# Antibody variants against an HPr family phosphocarrier protein

The target is an HPr family phosphocarrier protein from Eubacteriales.

Target sequence: MKQLEFTIVDPLGIHARPAGQLCKAVGTMGSAVKLAAGEKEVDARRIMSVMGLGIKGGATVRFTLEGESEEADAEKLAATLQEIGLV

Starting antibody Fv, numbered sequentially along each chain: VH: QVQLVQSGAEVKKPGASVKVSCKAFGYTFTDYYIHWVRQAPGQGLEWVGWIDPEDGDTKYAQKFQGRVTMTRDTSISTAYMELSRLRSDDTAVYYCARQQFSGEYLYMDVWGQGTMVTVSS VL: DIQMTQSPSSVSASVGDRVTIACRASQDVYYSLNWYQQRPGKAPQLLIYAADNLESGVPSRFSGSGSGTDFTLTINSLQPEDFATYYCQQMEFPPFTFGGGTKLEIK

Structure prediction before any mutation:
């Protein structure tokens, strides 16, 4: 199990466009990926669940990766978040 | 022939609750989000919320938070919306609609026929 | 919440006319703008998704354009069945708000 924390720098937070790009990238991963804001945790492959968290700019969020490829997927996730401009 | 079929019209008194059903046909129910949208007589469309039929996750518009509950029964491919503590201004037609997507773009491609809920004393 | 402003609120037109309906978002919604048609007494039906994509089975006389905050629905060569109310909706930011509607009436 791998856990990563990030601060969201997009001033609009995680809306449909970055959420869709994130969910597409997570869909290519072998790991189960969860995204949490506070106590609510959702499947990061489900775009509406991600948007439903209501994550705003400046929020701290936590990803949890679980699987045989979790180390490589964690590196890919961090790179993806930076490329999308969320972090 | 994708279709959403809703339950029949309801007449309620203020303070009561109503539960509207939406049965899905012609597609895999758990693959697509269901949205609920209402329309007061002579008015426009108002988004109420969504449910993910796969795991039951929901999101509601702030206006309805605390009064609306969306559920589903995957064994009969049916979504439900329950609205409690009804007021006269909850009188509306309530629609369910299936969410489709193309990449990051979301849209509501199939709509139920609507359920009239009338709240009067 | 994102306000969606439609104009005009109603329009009177004849069969064969070209009609243009505007929708303005209170903030950038990118291309996440959908158009729905609602005939009297019927449920809404999807016409256009993601600003300019026609839904399957929608006649080619309908077209959409725009991005960001300003969007347009155009109906070329209006037909009798096109007299209805038209709604725009953004689906970028929950709550997924609708415009107030544009009623297209026969002249």
């Amino acid at each position: 199990m791998k856990q990563l924390e990030f601060t969201i720098v997009d001033p609009l937070g995680i809306h449909a466009r970055p959420a869709g790009q994130l969910c597409k990238a997570v869909g290519t991963m072998g790991s189960a990926v969860k995204l949490a804001a506070g106590e609510k945790e959702v499947d990061a492959r489900r775009i509406m669940s991600v948007m439903g968290l209501g994550i705003k700019g400046g929020a701290t969020v936590r990803f949890t990766l679980e699987g045989e490829s979790e180390e490589a997927d964690a590196e890919k996730l961090a790179a993806t978040l930076q490329e999308i401009g969320l972090v | 022939q994708v279709q959403l079929v809703q339950s029949g019209a309801e007449v309620k008194k203020p303070g009561a609750s109503v539960k509207v059903s939406c049965k899905a046909f012609g597609y895999t129910f758990t693959d697509y989000y269901i949205h609920w949208v209402r329309q007061a007589p002579g008015q426009g469309l108002e988004w109420v919320g969504w449910i993910d039929p796969e795991d039951g996750d929901t999101k509601y518009a702030q206006k309805f938070q605390g009064r609306v509950t969306m559920t589903r029964d995957t064994s009969i491919s049916t979504a439900y919306m329950e609205l409690s503590r009804l007021r006269s201004d909850d009188t509306a037609v309530y629609y369910c609609a299936r969410q489709q997507f193309s990449g990051e773009y979301l849209y509501m491609d199939v709509w139920g026929q609507g359920t009239m809920v009338t709240v009067s004393s | 919440d994102i306000q969606m402003t439609q104009s005009p609120s109603s329009v009177s037109a004849s069969v064969g006319d070209r009609v243009t309906i505007a929708c303005r978002a209170s903030q950038d919604v990118y291309y996440s703008l959908n158009w729905y048609q609602q005939r009297p007494g019927k449920a809404p039906q999807l016409l256009i998704y993601a600003a300019d994509n026609l839904e399957s089975g929608v006649p080619s006389r309908f077209s959409g354009s725009g991005s960001g905050t300003d969007f347009t629905l155009t109906i070329n060569s209006l037909q009798p069945e096109d007299f209805a109310t038209y709604y725009c909706q953004q689906m970028e930011f929950p709550p997924f708000t609708f415009g107030g509607g544009t009623k297209l009436e026969i002249k």

All structures and binding outcomes here are computed predictions, not measurements.

## 1. Light-chain E92Y/F93N

Light-chain E92 hydrogen-bonds to target H15 and the backbone of A16 and R17, while its neighbor F93 rests against target L12 and H15. Predicted binding after E92Y/F93N is far weaker than for the starting design, which remains the running best.

The mutant cannot be placed reliably on the target. Losing a hydrogen-bonding carboxylate and a nonpolar ring together could explain this, but their effects cannot be separated.

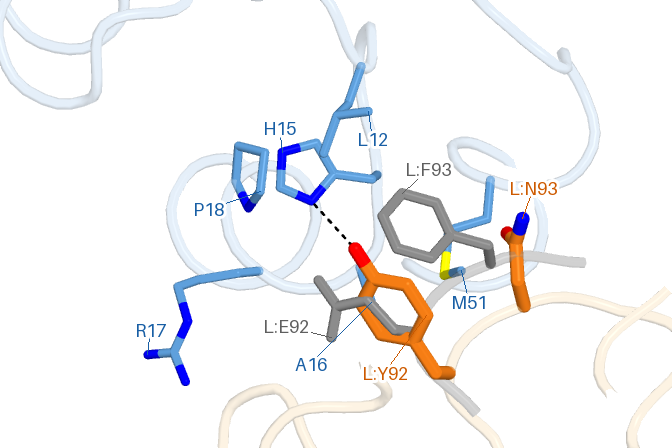
Light-chain E92Y/F93N near target L12, H15, A16 and R17, with old side chains gray, new ones orange and target residues blue. Here and below, any dashes link polar atoms that lie close in one sampled model; some don't hold up in repeat predictions, and the text doesn't count them.

## 2. Heavy-chain W50H/D52E

Heavy-chain W50 lies against target M48 and G52, and heavy-chain D52 forms a salt bridge with target R46. The binder carrying W50H/D52E is predicted to underperform the running best by a wide margin.

No dependable binding arrangement emerges. Histidine offers the methionine less nonpolar surface than tryptophan does, and glutamate holds its charge farther out, so either might disturb the fit.

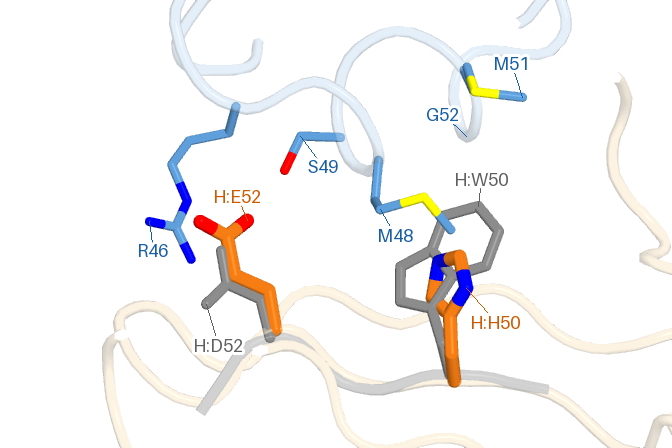
Heavy-chain W50H/D52E, laid onto the earlier design's pose, with target R46, M48, S49 and G52.

## 3. Heavy-chain L106Y

Heavy-chain L106, in CDR-H3, nestles against I47 and M48 on a target helix. Next to the running best, the L106Y mutant is expected to bind the target worse.

Its new contacts are uncertain, but the loss belongs to this one substitution. A rigid ring with a polar tip may fit this nonpolar patch less well than the smaller leucine.

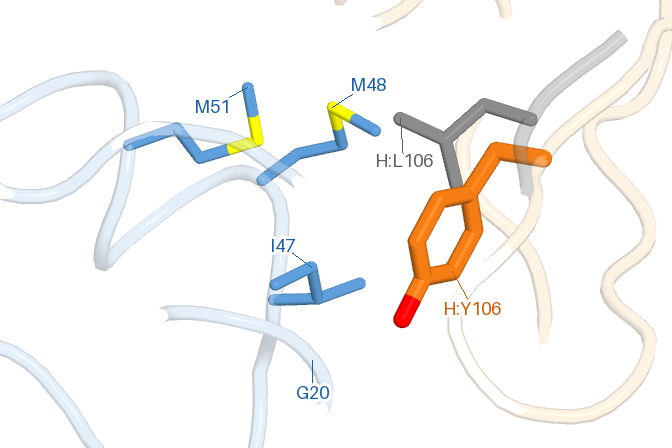
Heavy-chain L106Y with target G20, I47, M48 and M51.

## 4. Heavy-chain D52Q/light-chain Y30V

Heavy-chain D52 pairs with target R46, and light-chain Y30 leans on target H15 and R17. Should D52Q/Y30V be made, recognition of the target is predicted to deteriorate sharply, so the starting design stays.

The modelled complex is too uncertain to read. Valine probably cannot cover the surface that tyrosine does, and glutamine removes a charge, although this pair does not establish that the charge is needed.

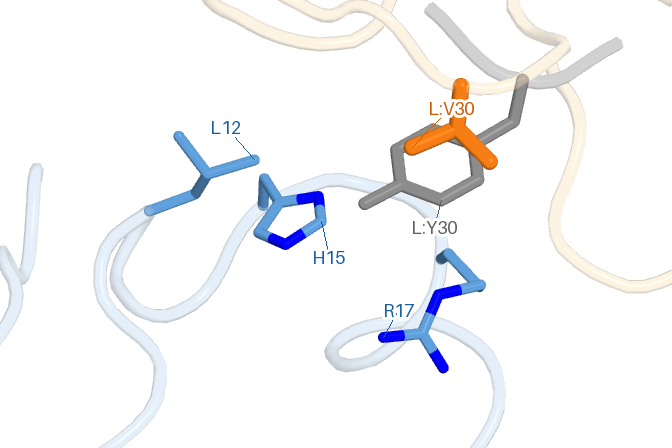
Light-chain Y30V with target L12, H15 and R17.

## 5. Heavy-chain F101V/S102Y

Heavy-chain F101 and S102 sit in CDR-H3, neither in consistent contact with the target. In silico, F101V/S102Y should raise affinity, and both substitutions are carried forward in a new running best.

Neither V101 nor Y102 touches the target consistently in this mutant, so direct contacts do not explain the gain. An effect on the loop's shape is possible.

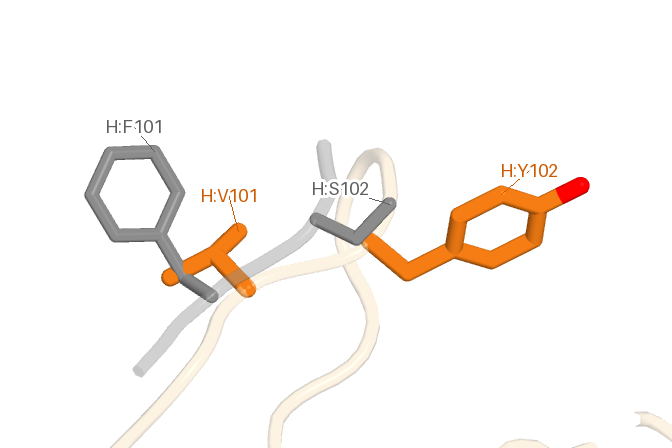
Heavy-chain F101V/S102Y, with no target residue near enough to draw.

## 6. Light-chain E92D/P94L

In CDR-L3, E92 hydrogen-bonds to the target stretch from H15 to R17, and P94 touches target M51. Carrying E92D/P94L, the binder is expected to attach less firmly than the running best.

Where the new side chains settle is unclear. Aspartate keeps the charge but may be too short for the same hydrogen bonds, while replacing proline could change the loop's shape or its fit against M51.

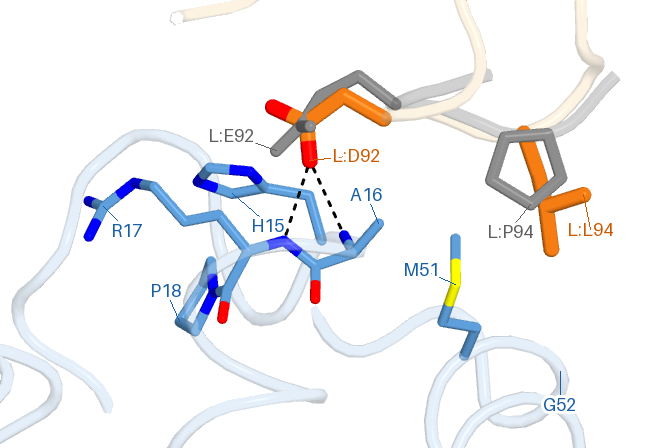
Light-chain E92D/P94L with target H15, A16, R17 and M51.

## 7. Heavy-chain Y33D

In the running best, heavy-chain Y33 of CDR-H1 presses against target M48 and hydrogen-bonds to its backbone. Computed binding after Y33D is far weaker.

The prediction offers no trustworthy placement. Aspartate both removes the ring and puts a charge near a nonpolar methionine and the acidic CDR-H2 loop. The harm may therefore come from what is added as much as from what is lost.

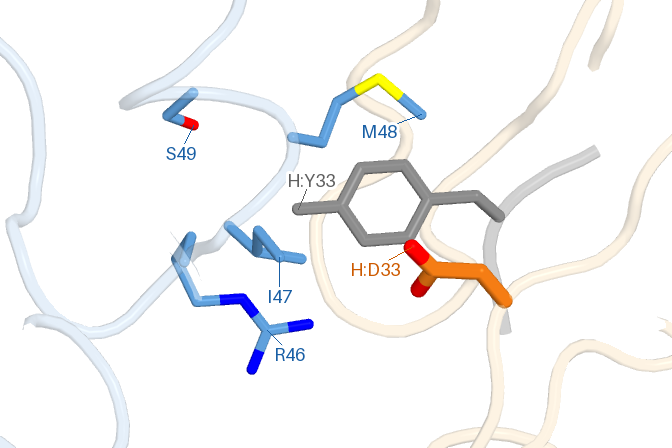
Heavy-chain Y33D with target R46, I47, M48 and S49.

## 8. Heavy-chain D52E/light-chain E92T

Heavy-chain D52 bridges to target R46, while light-chain E92 engages target H15, A16 and R17. With D52E/E92T, the binder is predicted to fall far short of the running best.

The new contacts cannot be assigned. Threonine lacks glutamate's reach and charge, which probably suit the backbone amides at the start of the target helix. Still, D52E appears in an earlier weakened mutant and may share responsibility.

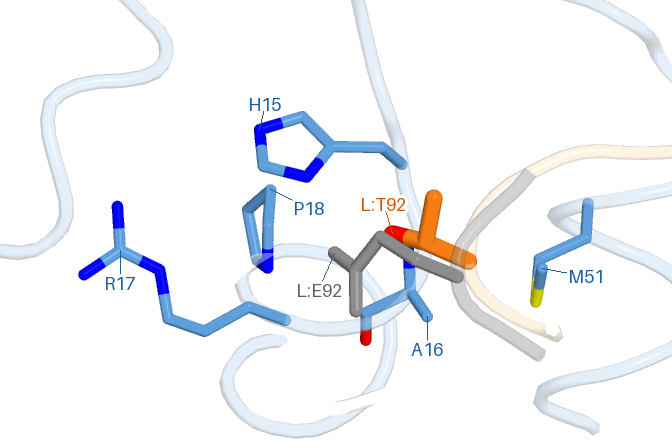
Light-chain E92T with target H15, A16, R17 and P18.

## 9. Heavy-chain D55N/light-chain S32G

Heavy-chain D55 only grazes target S49, and light-chain S32 has no persistent target contact. Compared with the running best, the D55N/S32G mutant is predicted to bind about equally well, and it is not carried forward.

N55 still grazes S49, and G32 remains unengaged. Elsewhere in the heavy chain, Y33 gains contact with target I47, L106 loses target M48, and the salt bridges from E54 to target R46 and D57 to target K40 disappear. Those bridges may contribute little, or the new packing may offset their loss.

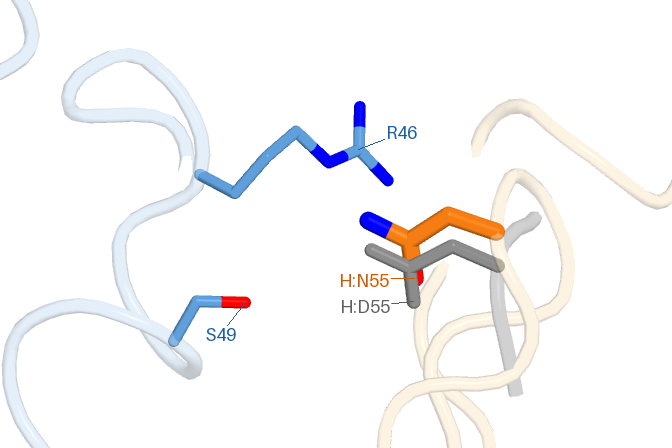
Heavy-chain D55N with target R46 and S49.

## 10. Heavy-chain W50F

Heavy-chain W50, in CDR-H2, covers target M48 and G52. If W50F is made, modelled recognition of the target deteriorates greatly.

No convincing bound arrangement is found. Phenylalanine is still aromatic and nonpolar, so the size or shape of tryptophan's double ring probably matters. That reading also fits the earlier mutant containing W50H.

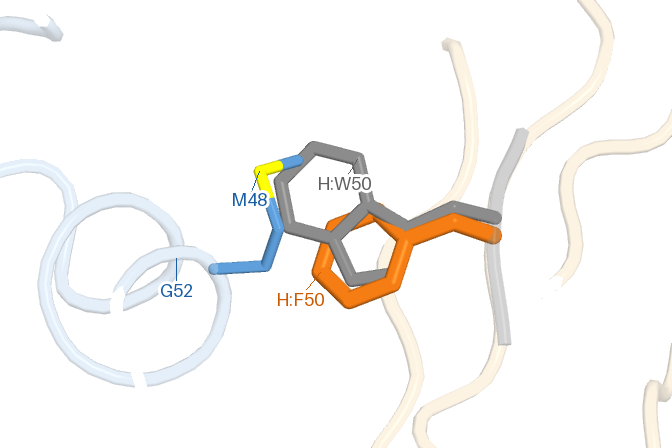
Heavy-chain W50F with target M48 and G52.

## 11. Heavy-chain Y33D/light-chain F93E

Heavy-chain Y33 contacts target M48, and light-chain F93 sits against target L12 and H15. In silico, Y33D/F93E should lower affinity substantially.

Neither new side chain can be located with confidence. A carboxylate seems a poor partner for L12, but Y33D alone already causes a large predicted loss, so this mutant says little about F93E.

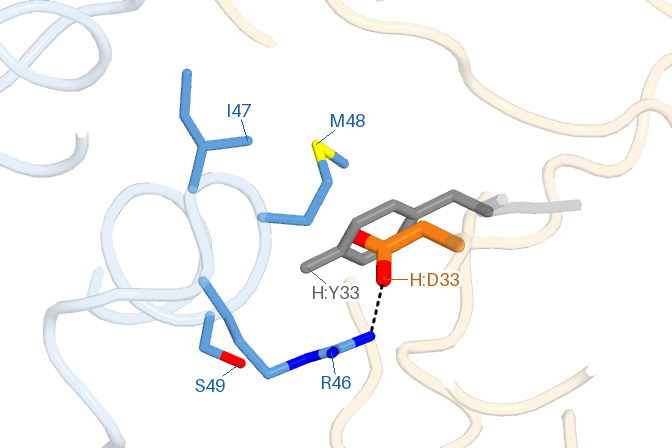
Heavy-chain Y33D beside target R46, I47, M48 and S49.

## 12. Heavy-chain Q99E/light-chain Y30L

Heavy-chain Q99 touches target M48, while light-chain Y30 spans target H15 and R17. Carrying Q99E/Y30L, the binder is predicted to hold the target less firmly.

E99 still meets M48, and L30 keeps R17 but loses H15. Heavy-chain Y33 gains a hydrogen bond to target S49, which is evidently not enough to compensate. The likely costs are the missing ring against histidine, a new charge beside methionine, or both.

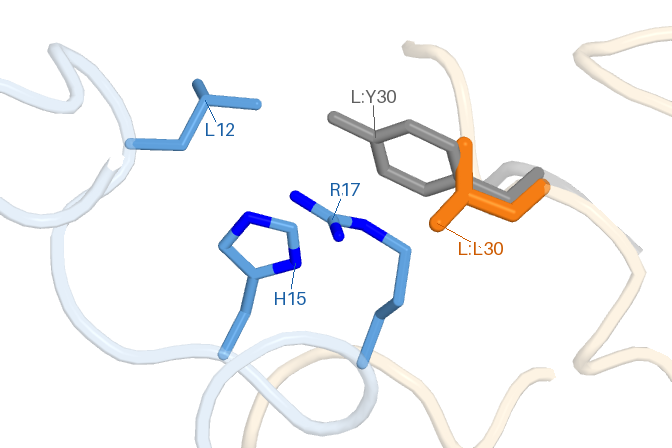
Light-chain Y30L with target L12, H15 and R17.

## 13. Heavy-chain Y33G/D52I

Heavy-chain Y33 holds target M48 through packing and a backbone hydrogen bond, and heavy-chain D52 pairs with target R46. Predicted binding after Y33G/D52I is stronger, and this mutant becomes the running best.

G33 only brushes M48, but I52 now packs against it, while heavy-chain L106 loses its M48 contact. Removing the ring may make room for isoleucine to supply a nonpolar surface. Neither substitution can be credited alone, but together they make the tyrosine and the D52 salt bridge dispensable.

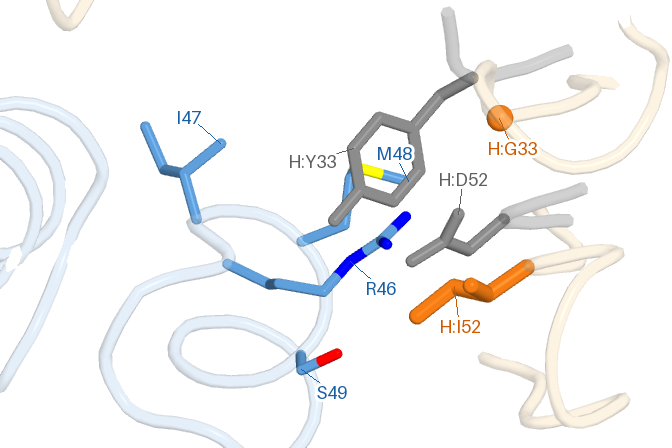
Heavy-chain Y33G/D52I with target R46, I47, M48 and S49.

## 14. Heavy-chain L106T

Heavy-chain L106 now lies against target I47 and M51. The binder carrying L106T is computed to underperform the running best severely.

T106 makes no lasting contact with the target, probably because it is too short and polar for this patch. Since tyrosine also fares worse here, the site appears to favor a medium-sized aliphatic side chain.

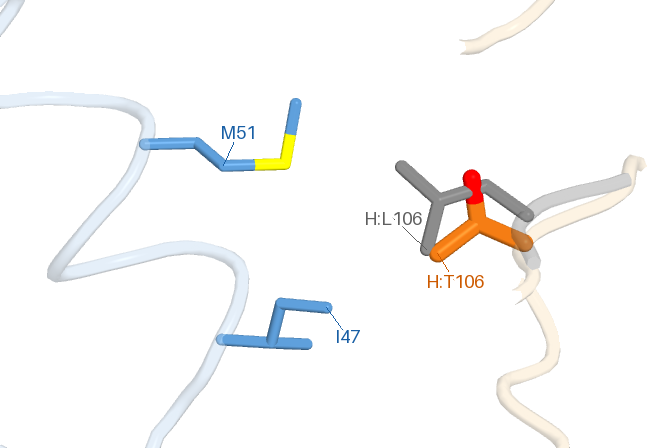
Heavy-chain L106T with target I47 and M51.

## 15. Light-chain P94M

Light-chain P94 rests against target M51. Next to the running best, the P94M mutant is predicted to bind better, and the substitution is kept.

M94 touches the same methionine, while heavy-chain W50 loses contact with target G52, so the contacts alone do not explain the gain. A flexible, unbranched side chain may adapt better to M51. Leucine at this position came paired with E92D, which prevents a clean comparison.

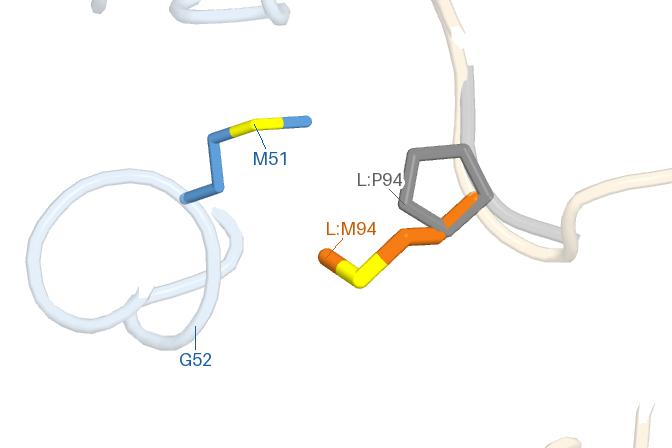
Light-chain P94M with target M51 and G52.

## The best design and what the target favors

The overall best carries heavy-chain Y33G/D52I/F101V/S102Y and light-chain P94M. It is predicted to bind far better than the starting design, with moderate confidence in the modelled interface.

Its sequence: VH: QVQLVQSGAEVKKPGASVKVSCKAFGYTFTDYGIHWVRQAPGQGLEWVGWIIPEDGDTKYAQKFQGRVTMTRDTSISTAYMELSRLRSDDTAVYYCARQQVYGEYLYMDVWGQGTMVTVSS VL: DIQMTQSPSSVSASVGDRVTIACRASQDVYYSLNWYQQRPGKAPQLLIYAADNLESGVPSRFSGSGSGTDFTLTINSLQPEDFATYYCQQMEFMPFTFGGGTKLEIK

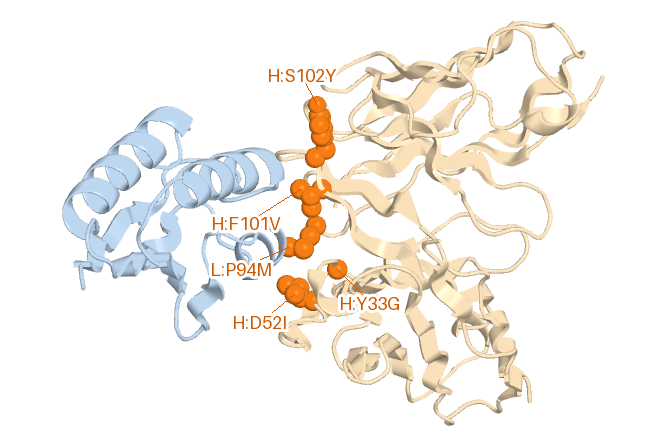
The whole final complex, with the target pale blue, the binder pale orange and side chains that differ from the start as orange spheres.

The predictions favor nonpolar cover for target I47, M48 and M51. Heavy-chain W50, I52 and Q99 surround M48, and heavy-chain V101 and L106 meet I47. L106 also joins light-chain M94 and F96 against M51. Single substitutions give the clearest support for tryptophan at heavy-chain 50, leucine at heavy-chain 106 and methionine at light-chain 94. Glycine at heavy-chain 33 is supported only alongside I52.

Around target L12 and H15 to R17, the predictions favor a long hydrogen-bonding acid at light-chain 92 and aromatic rings at light-chain 30 and 93, although all this evidence comes from paired substitutions. Heavy-chain E54 and D57 form salt bridges with target R46 and K40, but these appear less decisive.

The predictions argue against shrinking heavy-chain W50, making heavy-chain 106 bulky or small and polar, or placing an acid at heavy-chain 33. Above all, they favor well-fitted, uncharged side chains against the target's M48 and M51.